Substitutions in a nanobody against the copper chaperone PCu(A)C

The target is the bacterial copper chaperone PCu(A)C: MITRRAALAALMLVATGCVHYPSVMDVGGVRLRTENGRAVREGDRARVVFDVVSTGKYGDVITGVFAPVAKEAQLVDATGAPLARYEVPGAATVKFVPDGPHVVLTGLRALTPRETFILTLQFERSGGIGVVTVVE

The starting binder is a nanobody: EVQLQASGGGLVQPGGSLRLSCAASGITLSSYFMSWYRQAPGKQREVVATILRNGIALYQDSVEGRFTISRDMAKNTVYLQMNSLKPEDTAVYFCNAENPSPSWQPYWGQGTQVTVSS

Predicted starting complex, target first:
């Protein structure tokens, strides 16, 4: 399982010809990790399923998805319709599953059973969070 | 021709540190997902860390907080700083480059052995 680096709005200092004003985020209120990442191959595409475990007081929002093994990665709902954003509430586990939200990869290179890669979930507050993904 | 040359492995005691290097030629690092993988004897090769094209670093859970992937664009080199090493980190480590396109294939370096034992 891949844990994430907390997104840190840089604190910028002041003064002479260059002002750095850091945006202080309450990163203490968001805690995310992922588990159980699996990619199921379906012809020239793959579905990626996983769990996002949110143990912080506040939630976060997935705004993008990337994979090193696919030209395109798309977050979708249970019907396969694209989702541009997906909220992960605080104090919750969200399961990304074939009959719920999940990720579809297209433009794949050949994937070997049991190979692994890190799928990136881009979060609005936390930045990039990895999903260690095993190809079935 | 793309070449990835991994080095820096060795024998260390538990709790020790090593820095692996992957010198790249034939690619521009910022155009690739660069990863370190490892393979222990009798086991599947597994991803350890990936640095995205924009520089964001991602890690396997078992190494988060202990390992750091980074890159030096001037030297065209990717690093894996490995701290607080454990016997379970013993493996051959491989450097990998991917740039998804309609007909790409992954590039792999030769492995460098890391052994953590008392």
């Amino acid at each position: 399982m891949i844990t994430r680096r907390a997104a840190l709005a840089a604190l910028m200092l002041v003064a002479t010809g260059c002002v750095h004003y850091p945006s202080v985020m309450d990163v203490g209120g968001v805690r995310l990790r992922t588990e159980n990442g699996r990619a199921v191959r379906e012809g020239d595409r793959a579905r990626v399923v996983f769990d996002v475990v949110s143990t912080g007081k506040y939630g976060d929002v997935i705004t993008g998805v990337f994979a090193p093994v696919a030209k395109e990665a798309q977050l979708v709902d249970a019907t396969g319709a694209p989702l541009a954003r997906y909220e992960v509430p605080g104090a919750a586990t969200v399961k990304f599953v074939p009959d719920g939200p999940h990720v579809v990869l297209t433009g794949l290179r050949a994937l070997t059973p049991r190979e692994t890669f890190i799928l990136t979930l881009q979060f609005e507050r936390s930045g990039g969070i990895g999903v260690v993904t095993v190809v079935e | 021709e793309v070449q990835l040359q991994a080095s820096g492995g060795g024998l260390v005691q538990p709790g020790g540190s090593l820095r692996l290097s992957c010198a790249a030629s034939g690619i521009t690092l910022s155009s690739y997902f660069m990863s370190w993988y490892r393979q222990a004897p009798g086991k599947q090769r597994e991803v350890v860390a990936t640095i995205l094209r924009n520089g964001i670093a991602l890690y396997q859970d078992s190494v988060e907080g202990r390992f750091t992937i980074s890159r030096d664009m001037a030297k065209n080199t990717v690093y894996l700083q490995m701290n607080s090493l454990k016997p379970e980190d013993t493996a051959v480590y491989f450097c990998n480059a991917e740039n998804p396109s309609p007909s790409w294939q992954p590039y792999w370096g030769q492995g460098t052995q890391v052994t953590v034992s008392s």

The site combines strands bearing target Thr116, Ile118 and Thr120 with loops bearing target Pro68 and Arg109. The binder's framework and CDR2 meet the strands, while CDR1 and CDR3 meet the loops. Numbering is sequential along each chain and follows no antibody scheme. All structures and outcomes here are computed, not measured.

Q: The first step, W104G, removes a binder CDR3 side chain that rests on target Val69, Leu108 and Arg109. Does the variant gain or lose predicted affinity?

A: It loses a great deal, and no reliable complex emerges. Glycine probably cannot replace the broad surface that tryptophan lays against these loops. The starting design stays.

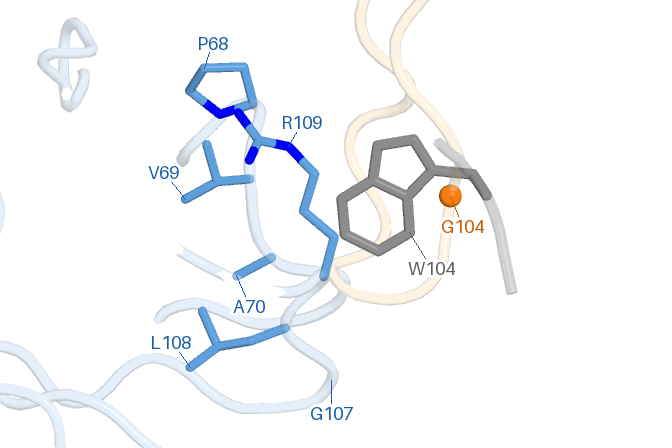
W104G on the earlier pose, with the old side chain gray, the new residue orange, and target residues including Val69, Leu108 and Arg109 blue. Dashes in these pictures mark polar contacts in a single prediction; the text goes by what most predictions agree on, which may be fewer bonds.

Q: Binder Leu52 in CDR2 lies against target Thr120. Does L52E affect modelled binding?

A: It seems to: predicted binding improves. Glu52 keeps the contact and adds a hydrogen bond to Thr120, whose polar character probably suits the new partner. This becomes the best design so far.

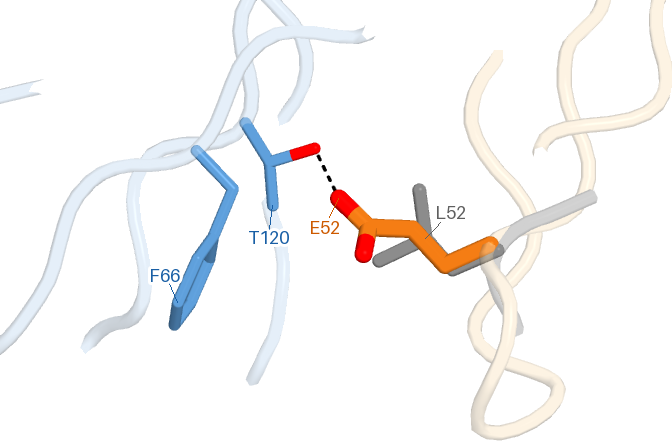
L52E beside target Phe66 and Thr120.

Q: Binder Glu98 in CDR3 touches target Pro68 and forms a salt bridge with Arg109. Is the E98M variant predicted to be a weaker or stronger partner?

A: Much weaker, the prediction suggests, with no dependable placement. Methionine has similar reach but no charge, so the lost salt bridge is the likely cause. Glu98 stays.

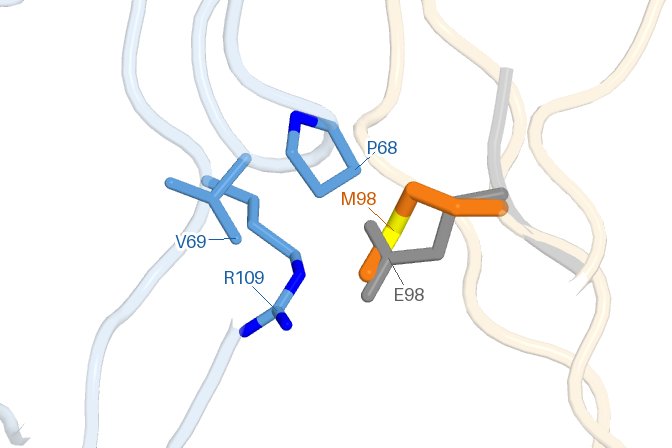
E98M on the earlier pose, near target Pro68, Val69 and Arg109.

Q: E52N and E98N replace the binder glutamates that engage target Thr120 and Arg109, respectively. Does the modelled binder become less sticky?

A: Yes, it is predicted to be less sticky. Asn52 still hydrogen-bonds to Thr120 but loses its packing, while Asn98 stays against target Pro68 and trades the salt bridge for a hydrogen bond to Arg109. Either shorter, neutral side chain could be responsible, and neither is kept.

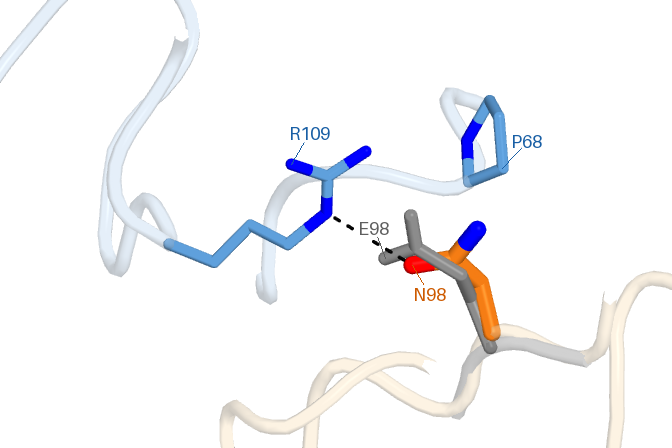
E98N near target Pro68 and Arg109, with the old binder laid onto the new pose.

Q: Binder Ile56 in CDR2 grazes target Gln122 and Gly128, and binder Glu98 pairs with target Arg109. Do I56V and E98P together improve or spoil predicted binding?

A: They spoil it badly, leaving no trustworthy pose. Proline removes the charge and restricts the backbone, which may matter, though its effect cannot be separated from that of I56V. Both are dropped.

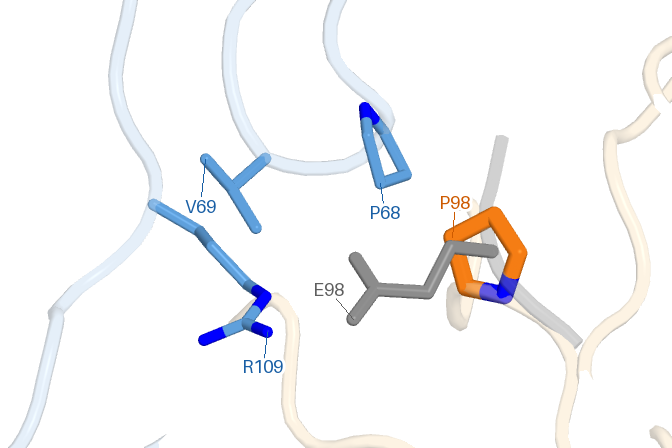
E98P on the earlier pose, near target Pro68, Val69 and Arg109.

Q: E98R reverses the binder's charge facing target Arg109, and P100G removes a CDR3 ring lying on target Pro68 and Ala70. Is computed affinity gained or lost?

A: Much is lost, and the binder cannot be placed reliably. Repulsion between arginines and a looser loop are both plausible causes. The L52E design remains the best so far.

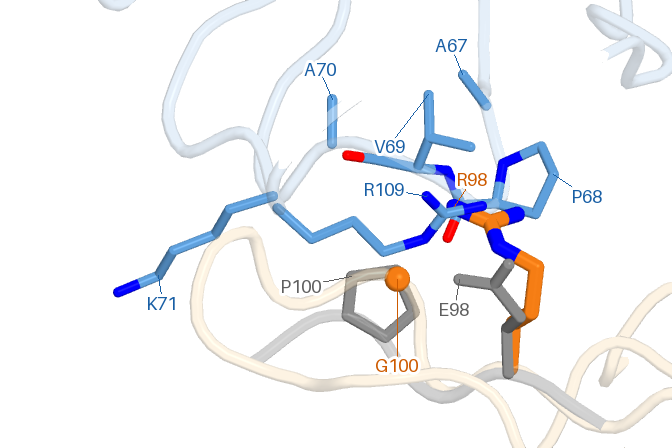
E98R and P100G on the earlier pose, near target Pro68, Ala70 and Arg109.

Q: Binder Phe33 in CDR1 covers target Ala67 and Pro68, while binder Tyr59 in CDR2 brushes target Ile118 and Val132. Do F33V and Y59V affect modelled binding?

A: They seem to: predicted binding improves. Val33 keeps Pro68, and Val59 just reaches Ile118. The pose shifts, so binder Ile56 now lies against target Thr120, while binder Glu52 loses its packing there but keeps its hydrogen bond. Smaller side chains may let the binder settle better, though neither substitution can take the credit alone. Both join L52E in the best design so far.

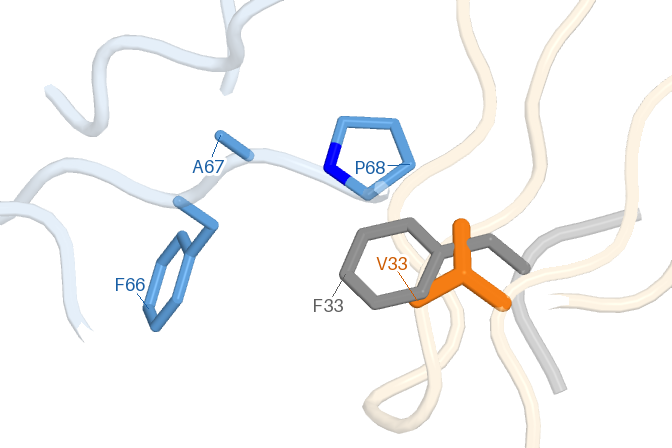
F33V beside target Phe66, Ala67 and Pro68.

Q: Binder Ile56 touches target Thr120, and binder Leu58, also in CDR2, nestles among target Ile118, Thr120, Ile129 and Gly130. Do I56Q and L58N make a weaker or stronger predicted partner?

A: A far weaker one, it appears, with no convincing complex. Polar amides are costly to bury and probably suit this largely nonpolar patch poorly. The pair is discarded.

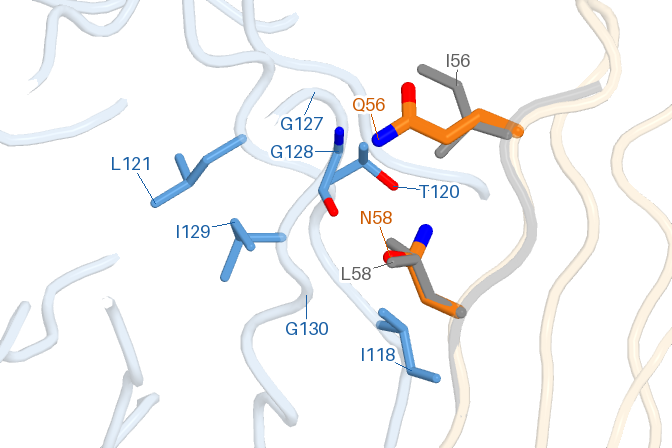
I56Q and L58N on the earlier pose, near target Ile118, Thr120, Ile129 and Gly130.

Q: E98Y puts an aromatic ring where the binder's glutamate meets target Pro68 and Arg109. Does the modelled binder become less sticky?

A: Yes, much less sticky in the prediction. In a different pose, Tyr98 lies on target Phe66, Ala67 and Pro68 and hydrogen-bonds to the Ala67 backbone. These contacts apparently do not make up for the pairing with Arg109, and Glu98 is retained.

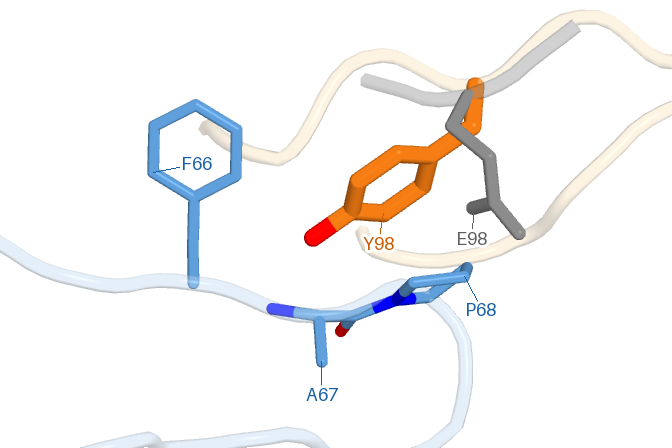
E98Y near target Phe66, Ala67 and Pro68, with the old binder laid onto the new pose.

Q: In CDR3, binder Pro100 now contacts target Pro68, Val69, Ala70 and Arg109, and binder Ser101 skims target Gly107, Leu108 and Arg109. Do P100R and S101L tend to improve or spoil predicted binding?

A: They spoil it severely, and no credible pose is found. Added bulk, lost rigidity and positive charge near Arg109 could each contribute. Neither substitution is carried forward.

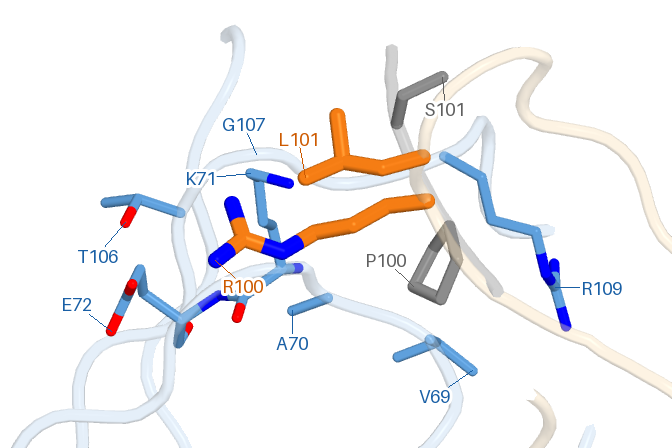
P100R and S101L on the earlier pose, near target Val69, Ala70, Gly107 and Arg109.

Q: P100N and S101T place small polar residues at those same binder positions, against the same target loops. Does this variant gain or lose predicted affinity?

A: It loses heavily, again without a reliable placement, and is dropped. Both steps remove Pro100, which suggests that its ring shapes the loop to fit, but both also alter position 101.

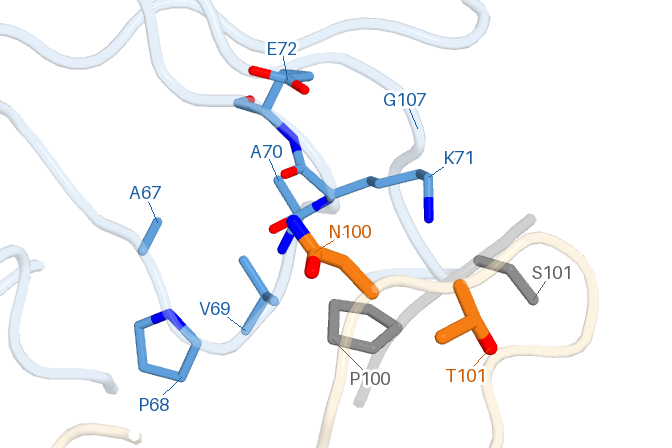
P100N and S101T on the earlier pose, near target Pro68, Val69, Ala70 and Gly107.

Q: E98L puts a branched hydrocarbon in place of the binder's acid beside target Pro68 and Arg109. Does it affect modelled binding?

A: It seems to: predicted binding weakens greatly, and the pose is left uncertain. Like methionine, leucine offers Arg109 no polar partner, which probably explains the loss. Glu98 stays.

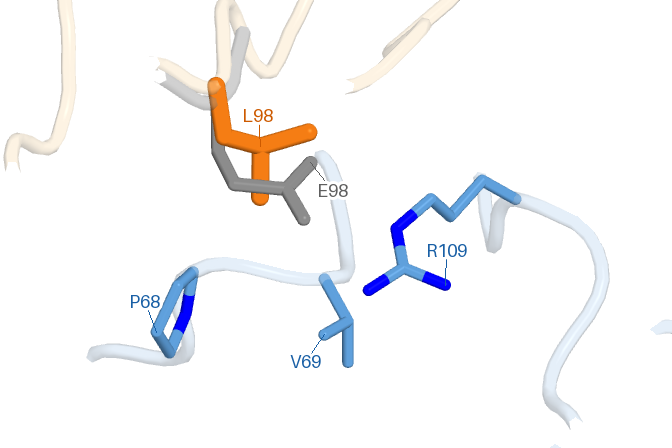
E98L on the earlier pose, near target Pro68, Val69 and Arg109.

Q: Binder Val33 rests on target Pro68, and binder Ser101 lightly touches the target loop around Leu108. With V33S and S101W, is the binder a weaker or stronger predicted partner?

A: Weaker, it appears. Ser33 keeps Pro68, Trp101 reaches target Lys71, and binder Trp104 picks up target Gly107. However, binder Glu52 loses its hydrogen bond to target Thr120, so the new loop contacts may come at the expense of the fit on the strands. The pair is not kept.

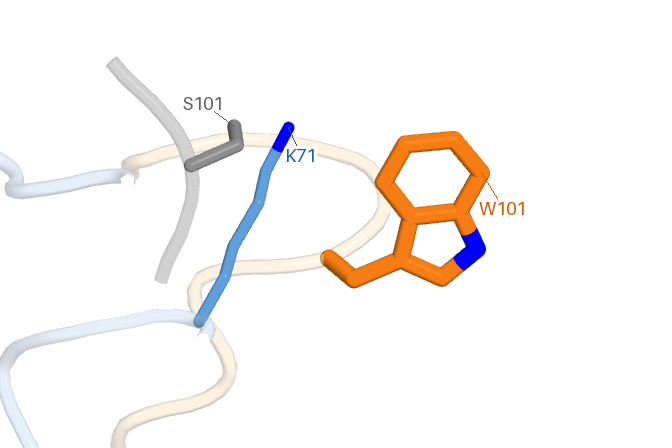
S101W near target Lys71, with the old binder laid onto the new pose.

Q: T50W and I56Y enlarge binder CDR2 residues that lie against target Ile118 and Thr120, respectively. Does the modelled binder become less sticky?

A: Yes, it is predicted to be far less sticky, with no dependable complex. One or both rings probably crowd the target's strands. Thr50 and Ile56 remain.

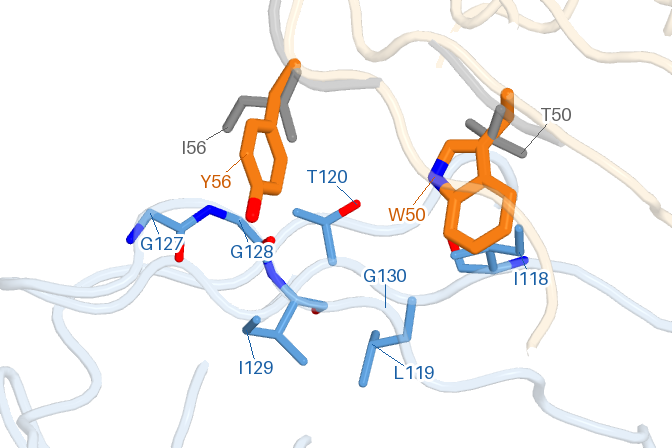
T50W and I56Y on the earlier pose, near target Ile118, Thr120 and Gly128.

Q: Binder Ser101 makes only glancing contact with target Gly107, Leu108 and Arg109. Does S101Y alone tend to improve or spoil predicted binding?

A: It spoils it by a wide margin. Tyr101 lies against target Lys71 and hydrogen-bonds to its backbone, but the pose shifts, parting binder Ile56 from target Thr120 and binder Glu98 from target Pro68. The ring seems to displace more useful contacts, though the contacts do not explain why the Trp101 variant suffers less. Ser101 stays.

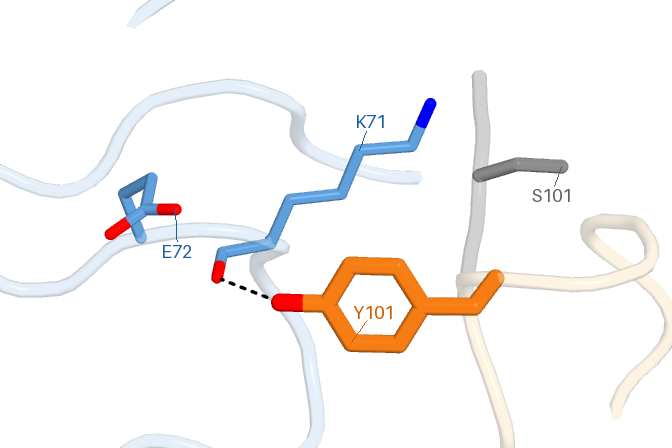
S101Y near target Lys71 and Glu72, with the old binder laid onto the new pose.

Q: In the best design so far, binder Trp104 leans on target Arg109. Does the W104R variant gain or lose computed affinity?

A: It loses a great deal and has no trustworthy pose. An aromatic face can lie favorably against arginine, whereas another positive charge is probably repelled. Trp104 is retained.

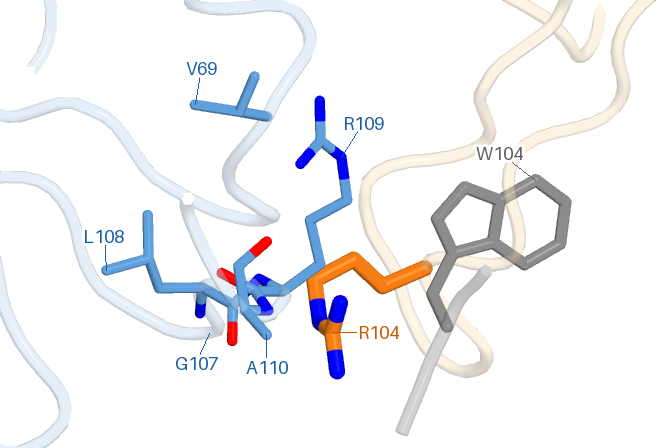
W104R on the earlier pose, near target Val69, Leu108 and Arg109.

Q: Binder Val59 only brushes target Ile118, while binder Trp104 meets target Arg109. Do V59K and W104Y affect modelled binding?

A: They seem to: predicted binding weakens sharply. Lys59 stays at the margin. Tyr104 touches target Val69, Lys71 and Arg109 and hydrogen-bonds to the Pro68 backbone, but in the shifted pose binder Ile56 leaves target Thr120 and binder Pro100 leaves target Ala70. Those losses may outweigh the gains, and either substitution could cause them. Both are dropped.

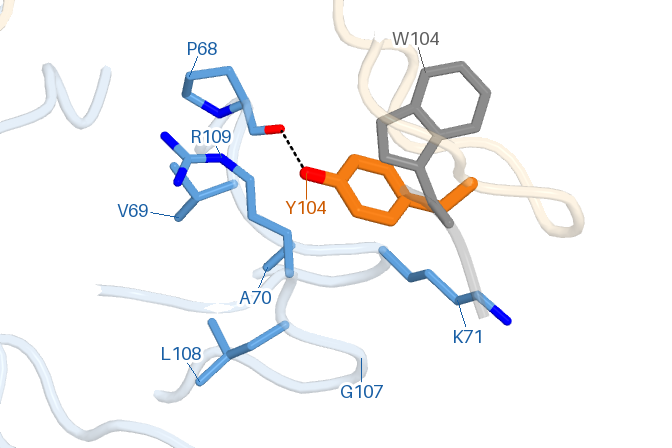
W104Y near target Pro68, Val69, Lys71 and Arg109, with the old binder laid onto the new pose.

Q: Binder Thr50 sits against target Ile118. Is the T50Y variant predicted to be a weaker or stronger partner?

A: Much weaker, the prediction indicates, with no reliable placement. A large ring at this position is enough on its own to do harm, probably because there is little room above Ile118. Thr50 stays.

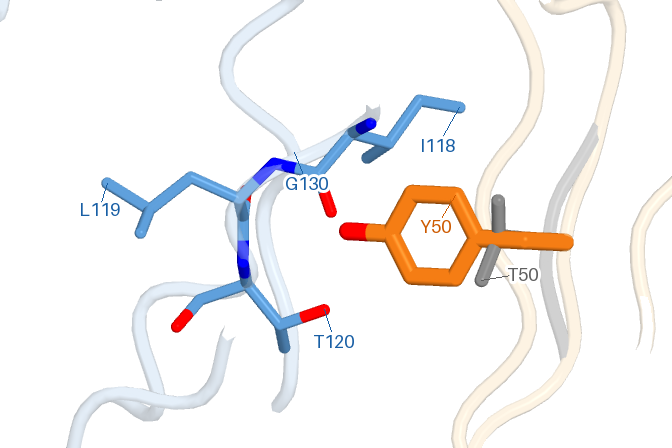
T50Y on the earlier pose, near target Ile118, Leu119, Thr120 and Gly130.

The best design overall carries F33V, L52E and Y59V. It has a confidently modelled interface and is predicted to bind far better than the start.

Its sequence is: EVQLQASGGGLVQPGGSLRLSCAASGITLSSYVMSWYRQAPGKQREVVATIERNGIALVQDSVEGRFTISRDMAKNTVYLQMNSLKPEDTAVYFCNAENPSPSWQPYWGQGTQVTVSS

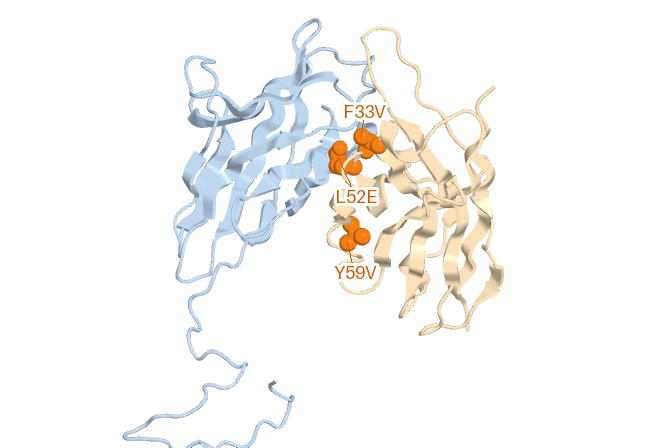
The final complex, with the target pale blue, the binder pale orange and the side chains that differ from the start as orange spheres.

At the target's loops, the predictions favor a binder with glutamate at 98 to pair with target Arg109. Every variant that replaces it fares worse, and the mildest loss comes in the one where asparagine still hydrogen-bonds to that arginine. They also favor a broad tryptophan at binder position 104, a small serine at 101 and proline at 100, although that proline is never changed alone.

Along the strands, the predictions favor a compact binder Thr50 over target Ile118, a binder Glu52 that hydrogen-bonds to target Thr120, and aliphatic side chains at binder positions 56 and 58. Valines at 33 and 59 are favored as a pair over the original aromatics. Binder framework residues Tyr37, Gln44 and Val47 also contact the target between Arg114 and Ile118, but are untested.

The predictions argue against large rings at binder positions 50 and 101, polar amides at 56 and 58 together, and positive charge facing target Arg109. They also disfavor new contacts that come at the expense of those with target Thr120 or Arg109.